The target is a RelE/ParE family toxin from a bacterial type II toxin-antitoxin system.

Target sequence: MYKVPASQADKIVRILARLNEAMTVQDMALPGYKLHPLKGNLAGCWSVTVSGNWRIIFRFEMGMAYDVDLIDYH

Starting nanobody, numbered straight along the chain: QVQLQESGGGLVQAGGSLRLSCAASGRTSGIKDYAWFRQTPGKEREFVAAIGASGNVRLYADSVKGRLTISRGNAKNTVSLQMNVLKPDDTAVYYCAAFEFVGGKVLEYWGQGTQVTVSS

A model of the two together, with the target as the first chain:
Amino acid sequence: MYKVPASQADKIVRILARLNEAMTVQDMALPGYKLHPLKGNLAGCWSVTVSGNWRIIFRFEMGMAYDVDLIDYH
Amino acid sequence: QVQLQESGGGLVQAGGSLRLSCAASGRTSGIKDYAWFRQTPGKEREFVAAIGASGNVRLYADSVKGRLTISRGNAKNTVSLQMNVLKPDDTAVYYCAAFEFVGGKVLEYWGQGTQVTVSS
């Protein structure tokens, strides 16, 4: 169980704001975000890097992000 | 330029529910995200949940998933946190926050906090 201190939340809120405004998944293809599709049981999801081991994963259809989740890949 | 006022905190028994509310006033048109954070004495303030300004995209910390729900309120410029199945570990001061992004920098606005106490 990993906690996110407020001092490290900047990237989360930036990514969320961008995701909220995105019209296509490619709008998330910014430098450092490492946007890529996921495989296996998460097929259909996309991943962007927050920092370190933190990722935000999401599905994207019809101009909207959904099933947005913050994950720690440790 | 943005003021945030939390309400709805209080004392509740474990398993109970509370609904926190945050009213934003001032120049709110530039706000891109609202969020809730919480803090216990002696520890850093930690992320709880965030919501995009339009209300469509939401994000939660692992420790609160399935129990807490962030939403935009029916009243303009409000954000709510519905808190269900509360645990003693949820005891904290809860802070509402709002964020703008200007020239690559984050501008943060914070409320004064509301106490939530969950007794066992």

Every structure and every binding effect described here is computed, not measured, and any of them may be mistaken.

In the starting nanobody, L59 sits in CDR2 and packs against the toxin's I56, V68, D69 and L70. The mutation L59Y swaps this greasy, branched side chain for a larger aromatic one that carries a hydroxyl. Does the mutant bind better or worse?

Prediction: The L59Y mutant comes out far behind, and the starting design remains the current lead. The model no longer settles on a reliable placement for Y59 against the toxin, so there are no new contacts to read. A likely reason is size: a bulkier, more polar side chain may not fit where leucine packs closely.

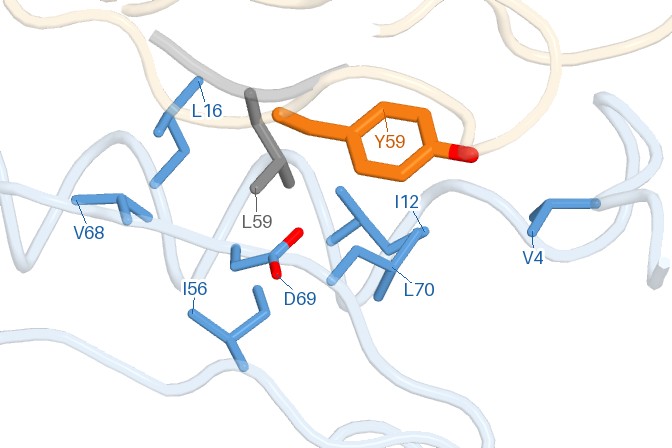
Close-up of L59Y laid onto the earlier design's pose, with the old side chain in gray, the new one in orange and the toxin's V4, I12, L16, I56, V68, D69 and L70 in blue. Each close-up shows one of several predicted models, with close polar atoms joined by dashes; a bond that most other predictions lack is treated as absent in the text.

A53, also in CDR2, makes only slight contact with the toxin's N20. The mutation A53Q puts a longer, polar side chain there, one able to hydrogen-bond. Does the extra reach help?

Prediction: A53Q is predicted to impair binding, and the current lead stays as it is. Q53 touches N20 no more firmly than alanine did. Elsewhere the changes are mixed: the binder's F47, F99 and V106 pick up contacts with the toxin's L70, A9 and R14, while D33 loses its packing on L16 and its hydrogen bond to the backbone of A17, and E44 loses P5. Perhaps the added bulk is poorly accommodated at this spot.

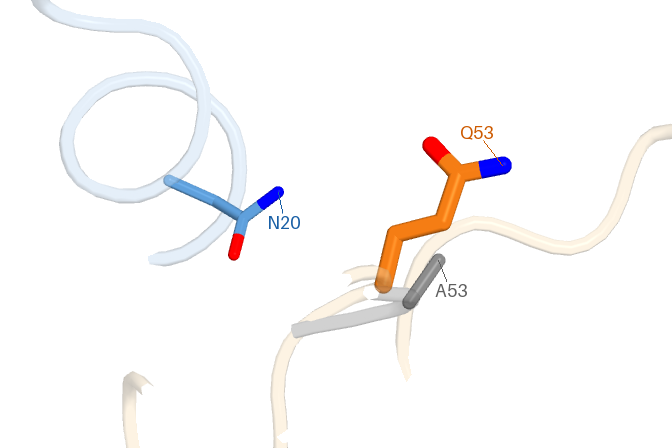
Close-up of A53Q, with the toxin's N20.

The next mutant carries R58S/K105R. R58, in CDR2, lies at the edge of the toxin's L16 and V68, and K105, in CDR3, just reaches R14. One mutation removes a long charged side chain, while the other keeps the positive charge. What happens to binding?

Prediction: Hardly anything changes; the mutant comes out level with the current lead, which is kept. S58 and R105 make the same marginal contacts as the residues they replace. Nearby, L59 gains packing on the toxin's L16 while D33 loses its own. The likely reason is that neither original side chain has much contact to lose.

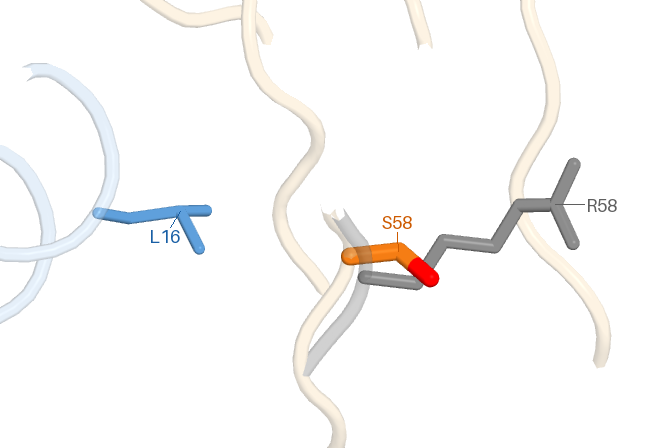
Close-up of R58S, with the toxin's L16.

D33 is in CDR1. It packs on the toxin's V13, L16 and A17, and its side chain hydrogen-bonds to the backbone of A17. The mutation D33S leaves a shorter side chain that is polar but uncharged. Can serine do the same job?

Prediction: By a wide margin, this mutant comes out behind, so D33 stays in the current lead. S33 only grazes V13 and L16, and the hydrogen bond to A17 is gone. L59 gains packing on L16, but E44 loses P5. Serine's smaller size probably accounts for much of the lost contact, though the missing negative charge may matter too.

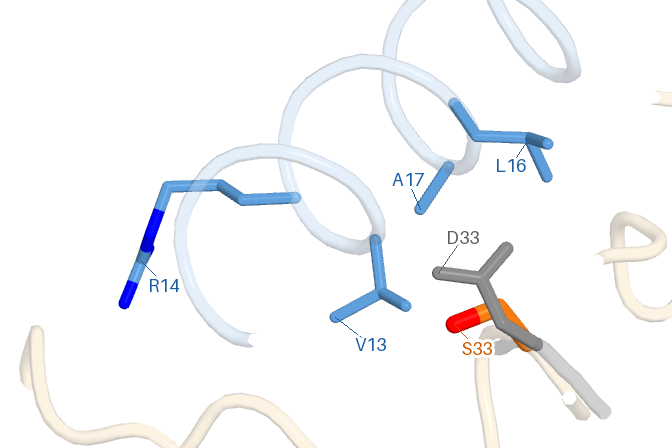
Close-up of D33S, with the toxin's V13, R14, L16 and A17.

Now consider N56E/F101E. N56, in CDR2, lightly touches the toxin's N20. F101, in CDR3, packs its aromatic ring on V13, R14 and A17. Both mutations bring in a negative charge. Is the pair an improvement?

Prediction: Binding is predicted to be greatly impaired, and neither mutation is carried forward. The model finds no dependable placement for E56 or E101. At position 101, a charged side chain in place of an aromatic one probably sits badly against the nonpolar V13 and A17, even with R14 close by. Because the two mutations arrive together, their shares of the loss can't be separated.

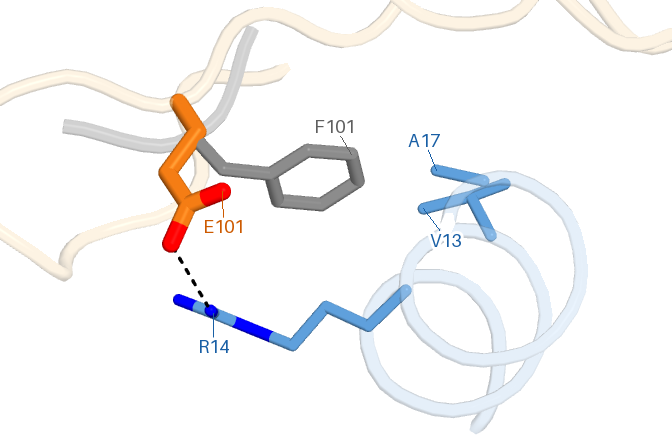
Close-up of F101E, with the toxin's V13, R14 and A17.

G52, in CDR2, has no side chain and only skims the toxin's L16 and N20. The mutation G52A adds a single methyl group. Is that enough to matter?

Prediction: The G52A mutant comes out plainly ahead and becomes the current lead. A52 now packs on N20, and F47 gains contact with L70, although D33 gives up its hydrogen bond to the backbone of A17. The methyl group probably helps by adding a little contact surface without demanding much room.

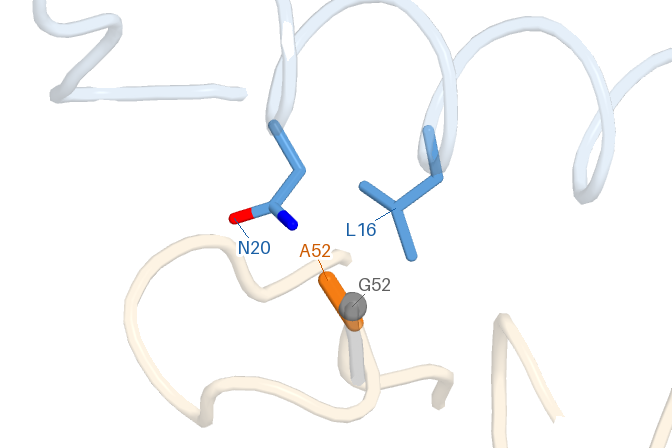
Close-up of G52A, with the toxin's L16 and N20.

Building on A52, the next mutant carries S54I/R58T/F101L. S54, in CDR2, hydrogen-bonds to the toxin's N20; R58 sits at the edge of L16 and V68; F101 packs on V13, R14 and A17. Two of the mutations bring in branched, greasy side chains, and the third shortens a charged one. Better or worse?

Prediction: Much worse, according to the model, and the current lead is unchanged. I54 keeps only a hydrogen bond from its backbone to N20, T58 still brushes V68, and L101 makes looser contact with the same three residues that F101 packs on. Farther off, K32 loses its salt bridge with E21 and F37 loses A9, while V106 gains R14. One plausible cost is that isoleucine's side chain cannot hydrogen-bond to N20, but the trial doesn't isolate any of the three mutations.

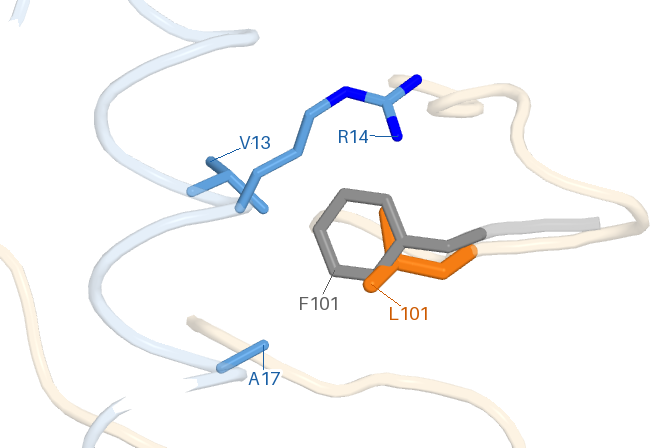
Close-up of F101L, with the toxin's V13, R14 and A17.

D33E/L59N/V106I changes three loops at once. In the current lead, D33 packs on the toxin's V13 and L16, L59 on I56, V68, D69 and L70, and V106, in CDR3, on D10. The mutations lengthen an acid, make a greasy residue polar and enlarge a valine. How does the mutant fare?

Prediction: It falls far behind, and all three mutations are dropped. None of the new residues has a trustworthy placement against the toxin. A polar asparagine is probably a poor match for the nonpolar I56, V68 and L70, which would agree with the loss seen for L59Y alone. Still, the roles of D33E and V106I remain open.

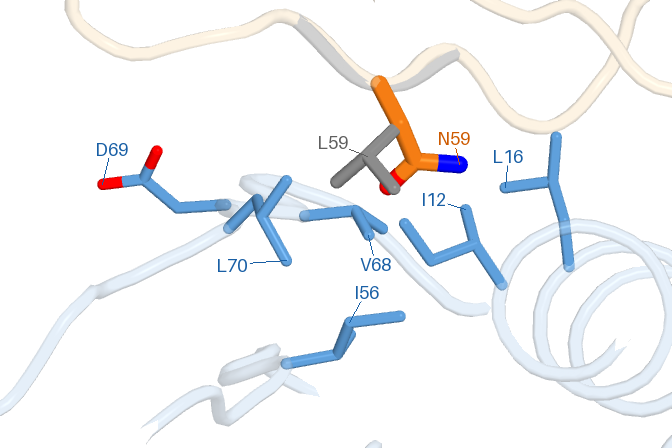
Close-up of L59N laid onto the earlier design's pose, with the toxin's I12, L16, I56, V68, D69 and L70.

D33N/L59G revisits two of those positions. D33 still packs on V13 and L16, and L59 on I56, V68, D69 and L70. Asparagine is close to aspartate in size but has no charge; glycine has no side chain at all. Does this version hold up?

Prediction: No; binding is again predicted to be strongly impaired, and the current lead stands. Neither N33 nor G59 can be placed with confidence. Glycine offers nothing to fill the space leucine occupied, which is the simplest likely reason, though losing the charge at position 33 could also contribute.

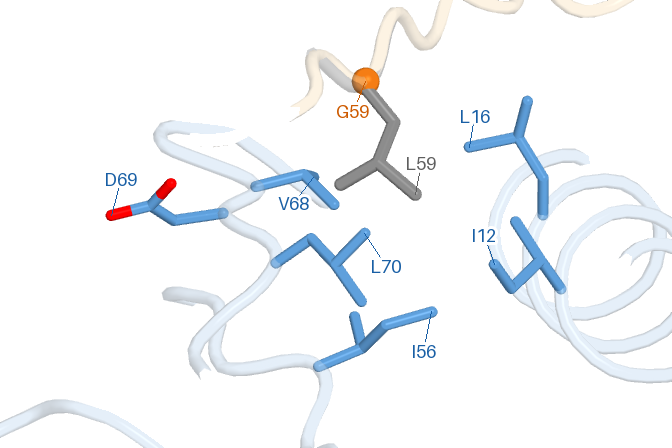
Close-up of L59G laid onto the earlier design's pose, with the toxin's I12, L16, I56, V68, D69 and L70.

In N56I/F101H, a polar CDR2 residue that lightly touches the toxin's N20 becomes greasy, and the CDR3 phenylalanine that packs on V13, R14 and A17 becomes a smaller, more polar aromatic. Which way does the prediction go?

Prediction: The mutant comes out clearly ahead, so I56 and H101 join A52 in the current lead. The direct contacts look modest: I56 just meets M64, and H101 touches V13, R14 and A17 more lightly than phenylalanine did. Around them, F99 gains A9, V106 gains R14, and E108 no longer sits close to the like-charged D10, while V57 loses V68. The greasy match between I56 and M64 may help, but the contacts don't fully explain the gain or divide it between the mutations.

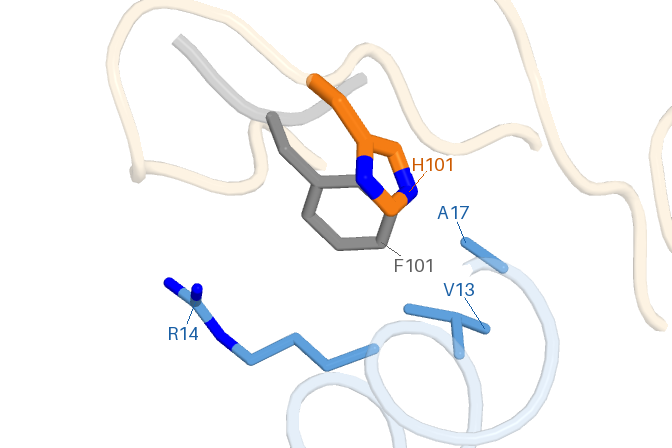
Close-up of F101H, with the toxin's V13, R14 and A17.

The mutation H101V tests that new histidine alone. H101 lightly touches the toxin's V13, R14 and A17, and valine is smaller, nonpolar and not aromatic. Is the histidine worth keeping?

Prediction: It appears so, since H101V comes out behind and the current lead keeps H101. V101 makes the same light contacts, so the difference isn't visible at the position itself. K32 gains packing on A17, but F47 loses I12 and F99 loses A9. Those two lost contacts are a possible reason for the drop.

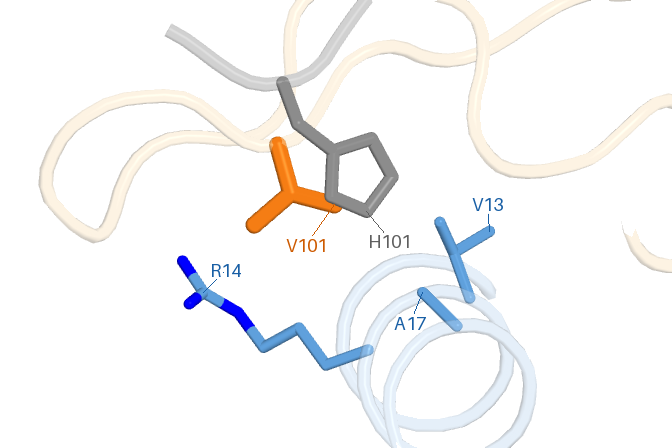
Close-up of H101V, with the toxin's V13, R14 and A17.

I51W/A53Y/S54L crowds three neighboring CDR2 positions. I51 brushes the toxin's L16, A53 brushes N20, and S54 hydrogen-bonds to N20 through both its backbone and its side chain. All three replacements are larger than what they replace, except that leucine for isoleucine's neighbor S54 also removes a polar group. Does a bulkier loop grip better?

Prediction: Binding is predicted to suffer badly, and the current lead is untouched. No reliable placement emerges for W51, Y53 or L54. Too much bulk in a closely fitted loop is the likely problem, though which mutation does the most harm can't be told.

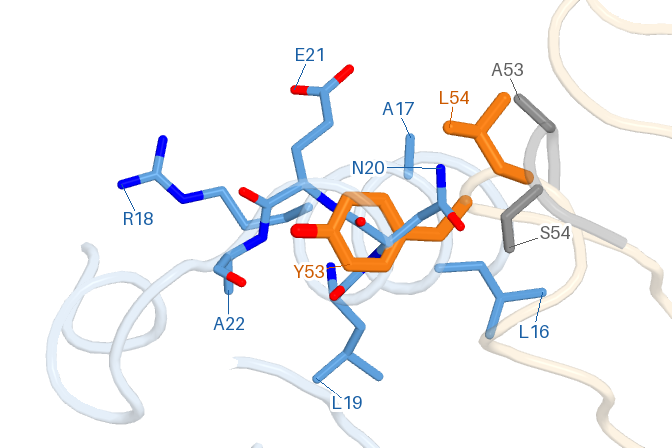
Close-up of A53Y/S54L laid onto the earlier design's pose, with the toxin's L16, A17, R18, L19, N20, E21 and A22.

Next comes D33E/V57I/G104D. In the current lead, D33 packs on the toxin's V13, V57 in CDR2 packs on N20, and G104 in CDR3 makes a backbone hydrogen bond to R14. The mutations lengthen an acid, enlarge a greasy side chain and give glycine an acidic one. Ahead or behind?

Prediction: Ahead, and plainly so; E33, I57 and D104 all enter the current lead. E33 still packs on V13, and D104 keeps the backbone hydrogen bond to R14. The visible gain is at I57, which packs on L19 and V68 as well as N20. Its larger nonpolar surface is a likely contributor, but the three mutations are not tested separately.

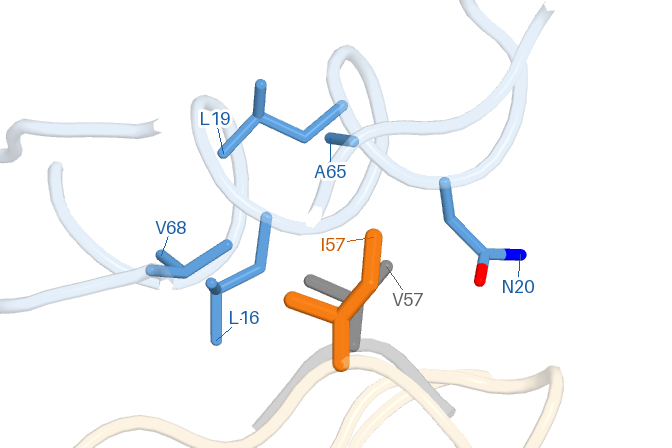
Close-up of V57I, with the toxin's L16, L19, N20, A65 and V68.

A52T/A53H/I57N makes CDR2 more polar. A52 packs on the toxin's N20, A53 brushes it, and I57 packs on L19, N20 and V68. What does the added polarity do?

Prediction: The mutant is predicted to impair binding, and the current lead keeps its residues. T52 loses its packing on N20 and only skims L16, H53 has no lasting contact with the toxin, and N57 holds on to V68 alone. S54 also loses both hydrogen bonds to N20, while E33 gains L16 and V106 gains V13. Replacing greasy I57 with a polar side chain probably costs contact, though the loss belongs to the group as a whole.

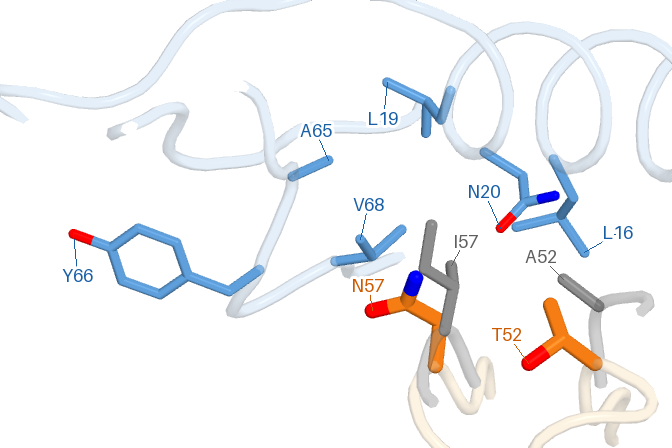
Close-up of A52T/I57N, with the toxin's L16, L19, N20, A65, Y66 and V68.

A50 lies at the start of CDR2 and barely meets the toxin's L16. The mutation A50P exchanges it for proline, whose ring restricts the backbone. Does a stiffer loop help?

Prediction: This mutant lands far behind, so A50 stays in the current lead. P50 has no dependable placement. The slight contact with L16 is too small to explain so large a drop; more likely, the rigid ring disturbs the shape of the loop.

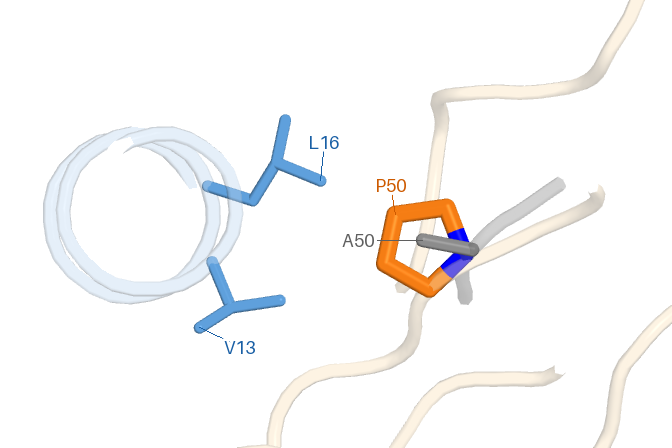
Close-up of A50P, with the toxin's V13 and L16.

Finally in this series of questions, take A53S/I56G/E108R. A53 brushes the toxin's N20, I56 packs on M64, and E108, in CDR3, lies at the edge of A9 and the acidic D10. Serine can hydrogen-bond, glycine removes a side chain, and arginine reverses a charge. What is the net effect?

Prediction: Despite some attractive new contacts, the mutant comes out far behind, and the current lead stands. S53 hydrogen-bonds to N20, and R108 forms a salt bridge with D10 and a side-chain hydrogen bond to the backbone of A6. Against that, G56 has no lasting contact, and S54 loses its backbone hydrogen bond to N20. Losing the nonpolar I56 side chain may weigh heavily, but the contacts alone don't account for the size of the drop.

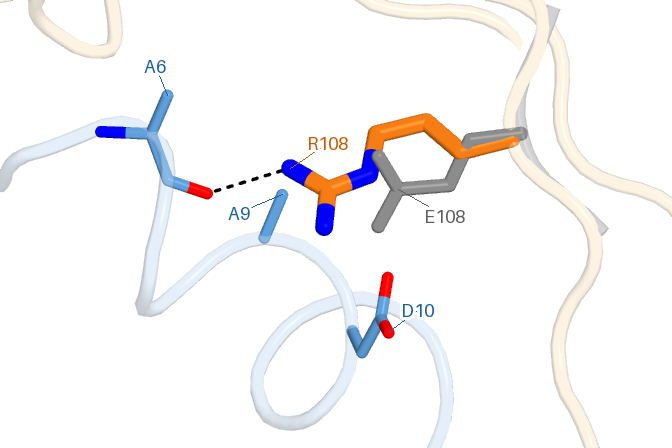
Close-up of E108R, with the toxin's A6, A9 and D10.

The best design overall is therefore the D33E/V57I/G104D mutant, which also carries G52A and N56I/F101H from earlier. It is predicted to bind far better than the starting nanobody.

Final nanobody: QVQLQESGGGLVQAGGSLRLSCAASGRTSGIKEYAWFRQTPGKEREFVAAIAASGIIRLYADSVKGRLTISRGNAKNTVSLQMNVLKPDDTAVYYCAAFEHVGDKVLEYWGQGTQVTVSS

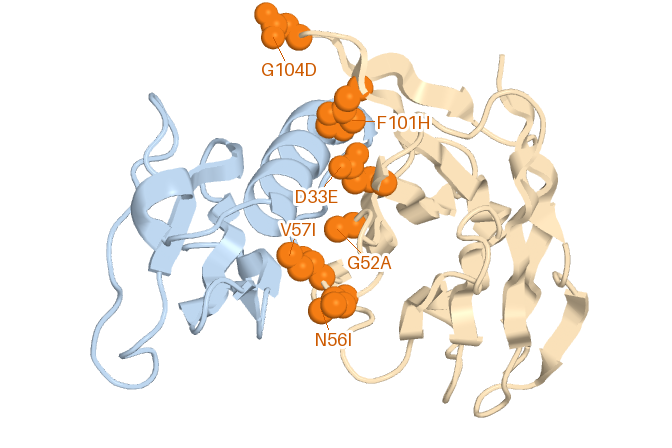
The whole final complex, with the toxin in pale blue, the nanobody in pale orange and the side chains that differ from the start shown as orange spheres.

What does this toxin want from a binder? The predictions favor a closely fitted, mostly greasy CDR2. L59 is its clearest anchor, facing I56, V68 and L70: tyrosine alone fails there, and asparagine and glycine fail in combinations. Isoleucine is favored at 57, against L19 and V68, and at 56, near M64, though both arrive alongside other mutations. Small residues suit the tighter spots. Alanine beats glycine at 52, and no replacement tried at 53 helps. S54 is best left able to hydrogen-bond to N20, and proline is best avoided at 50.

In CDR1, position 33 appears to want an acid: serine alone does badly, while glutamate is accepted in the best design. In CDR3, histidine at 101 is favored over valine, and its advantage over phenylalanine is seen only together with N56I. Glutamate and leucine there appear only in failing combinations.

Around this center, charged pairs look worth keeping, though none is tested directly: the binder's K32 with the toxin's E21, E46 with K3, and K65 with D69. So do the framework contacts of F37, R45 and F47 with A6, A9 and V4. Positions 58 and 105 look more forgiving, at least for R58S/K105R. The broader caution is that a new hydrogen bond or salt bridge, like those of S53 and R108, doesn't guarantee a better prediction when other parts of the fit are disturbed.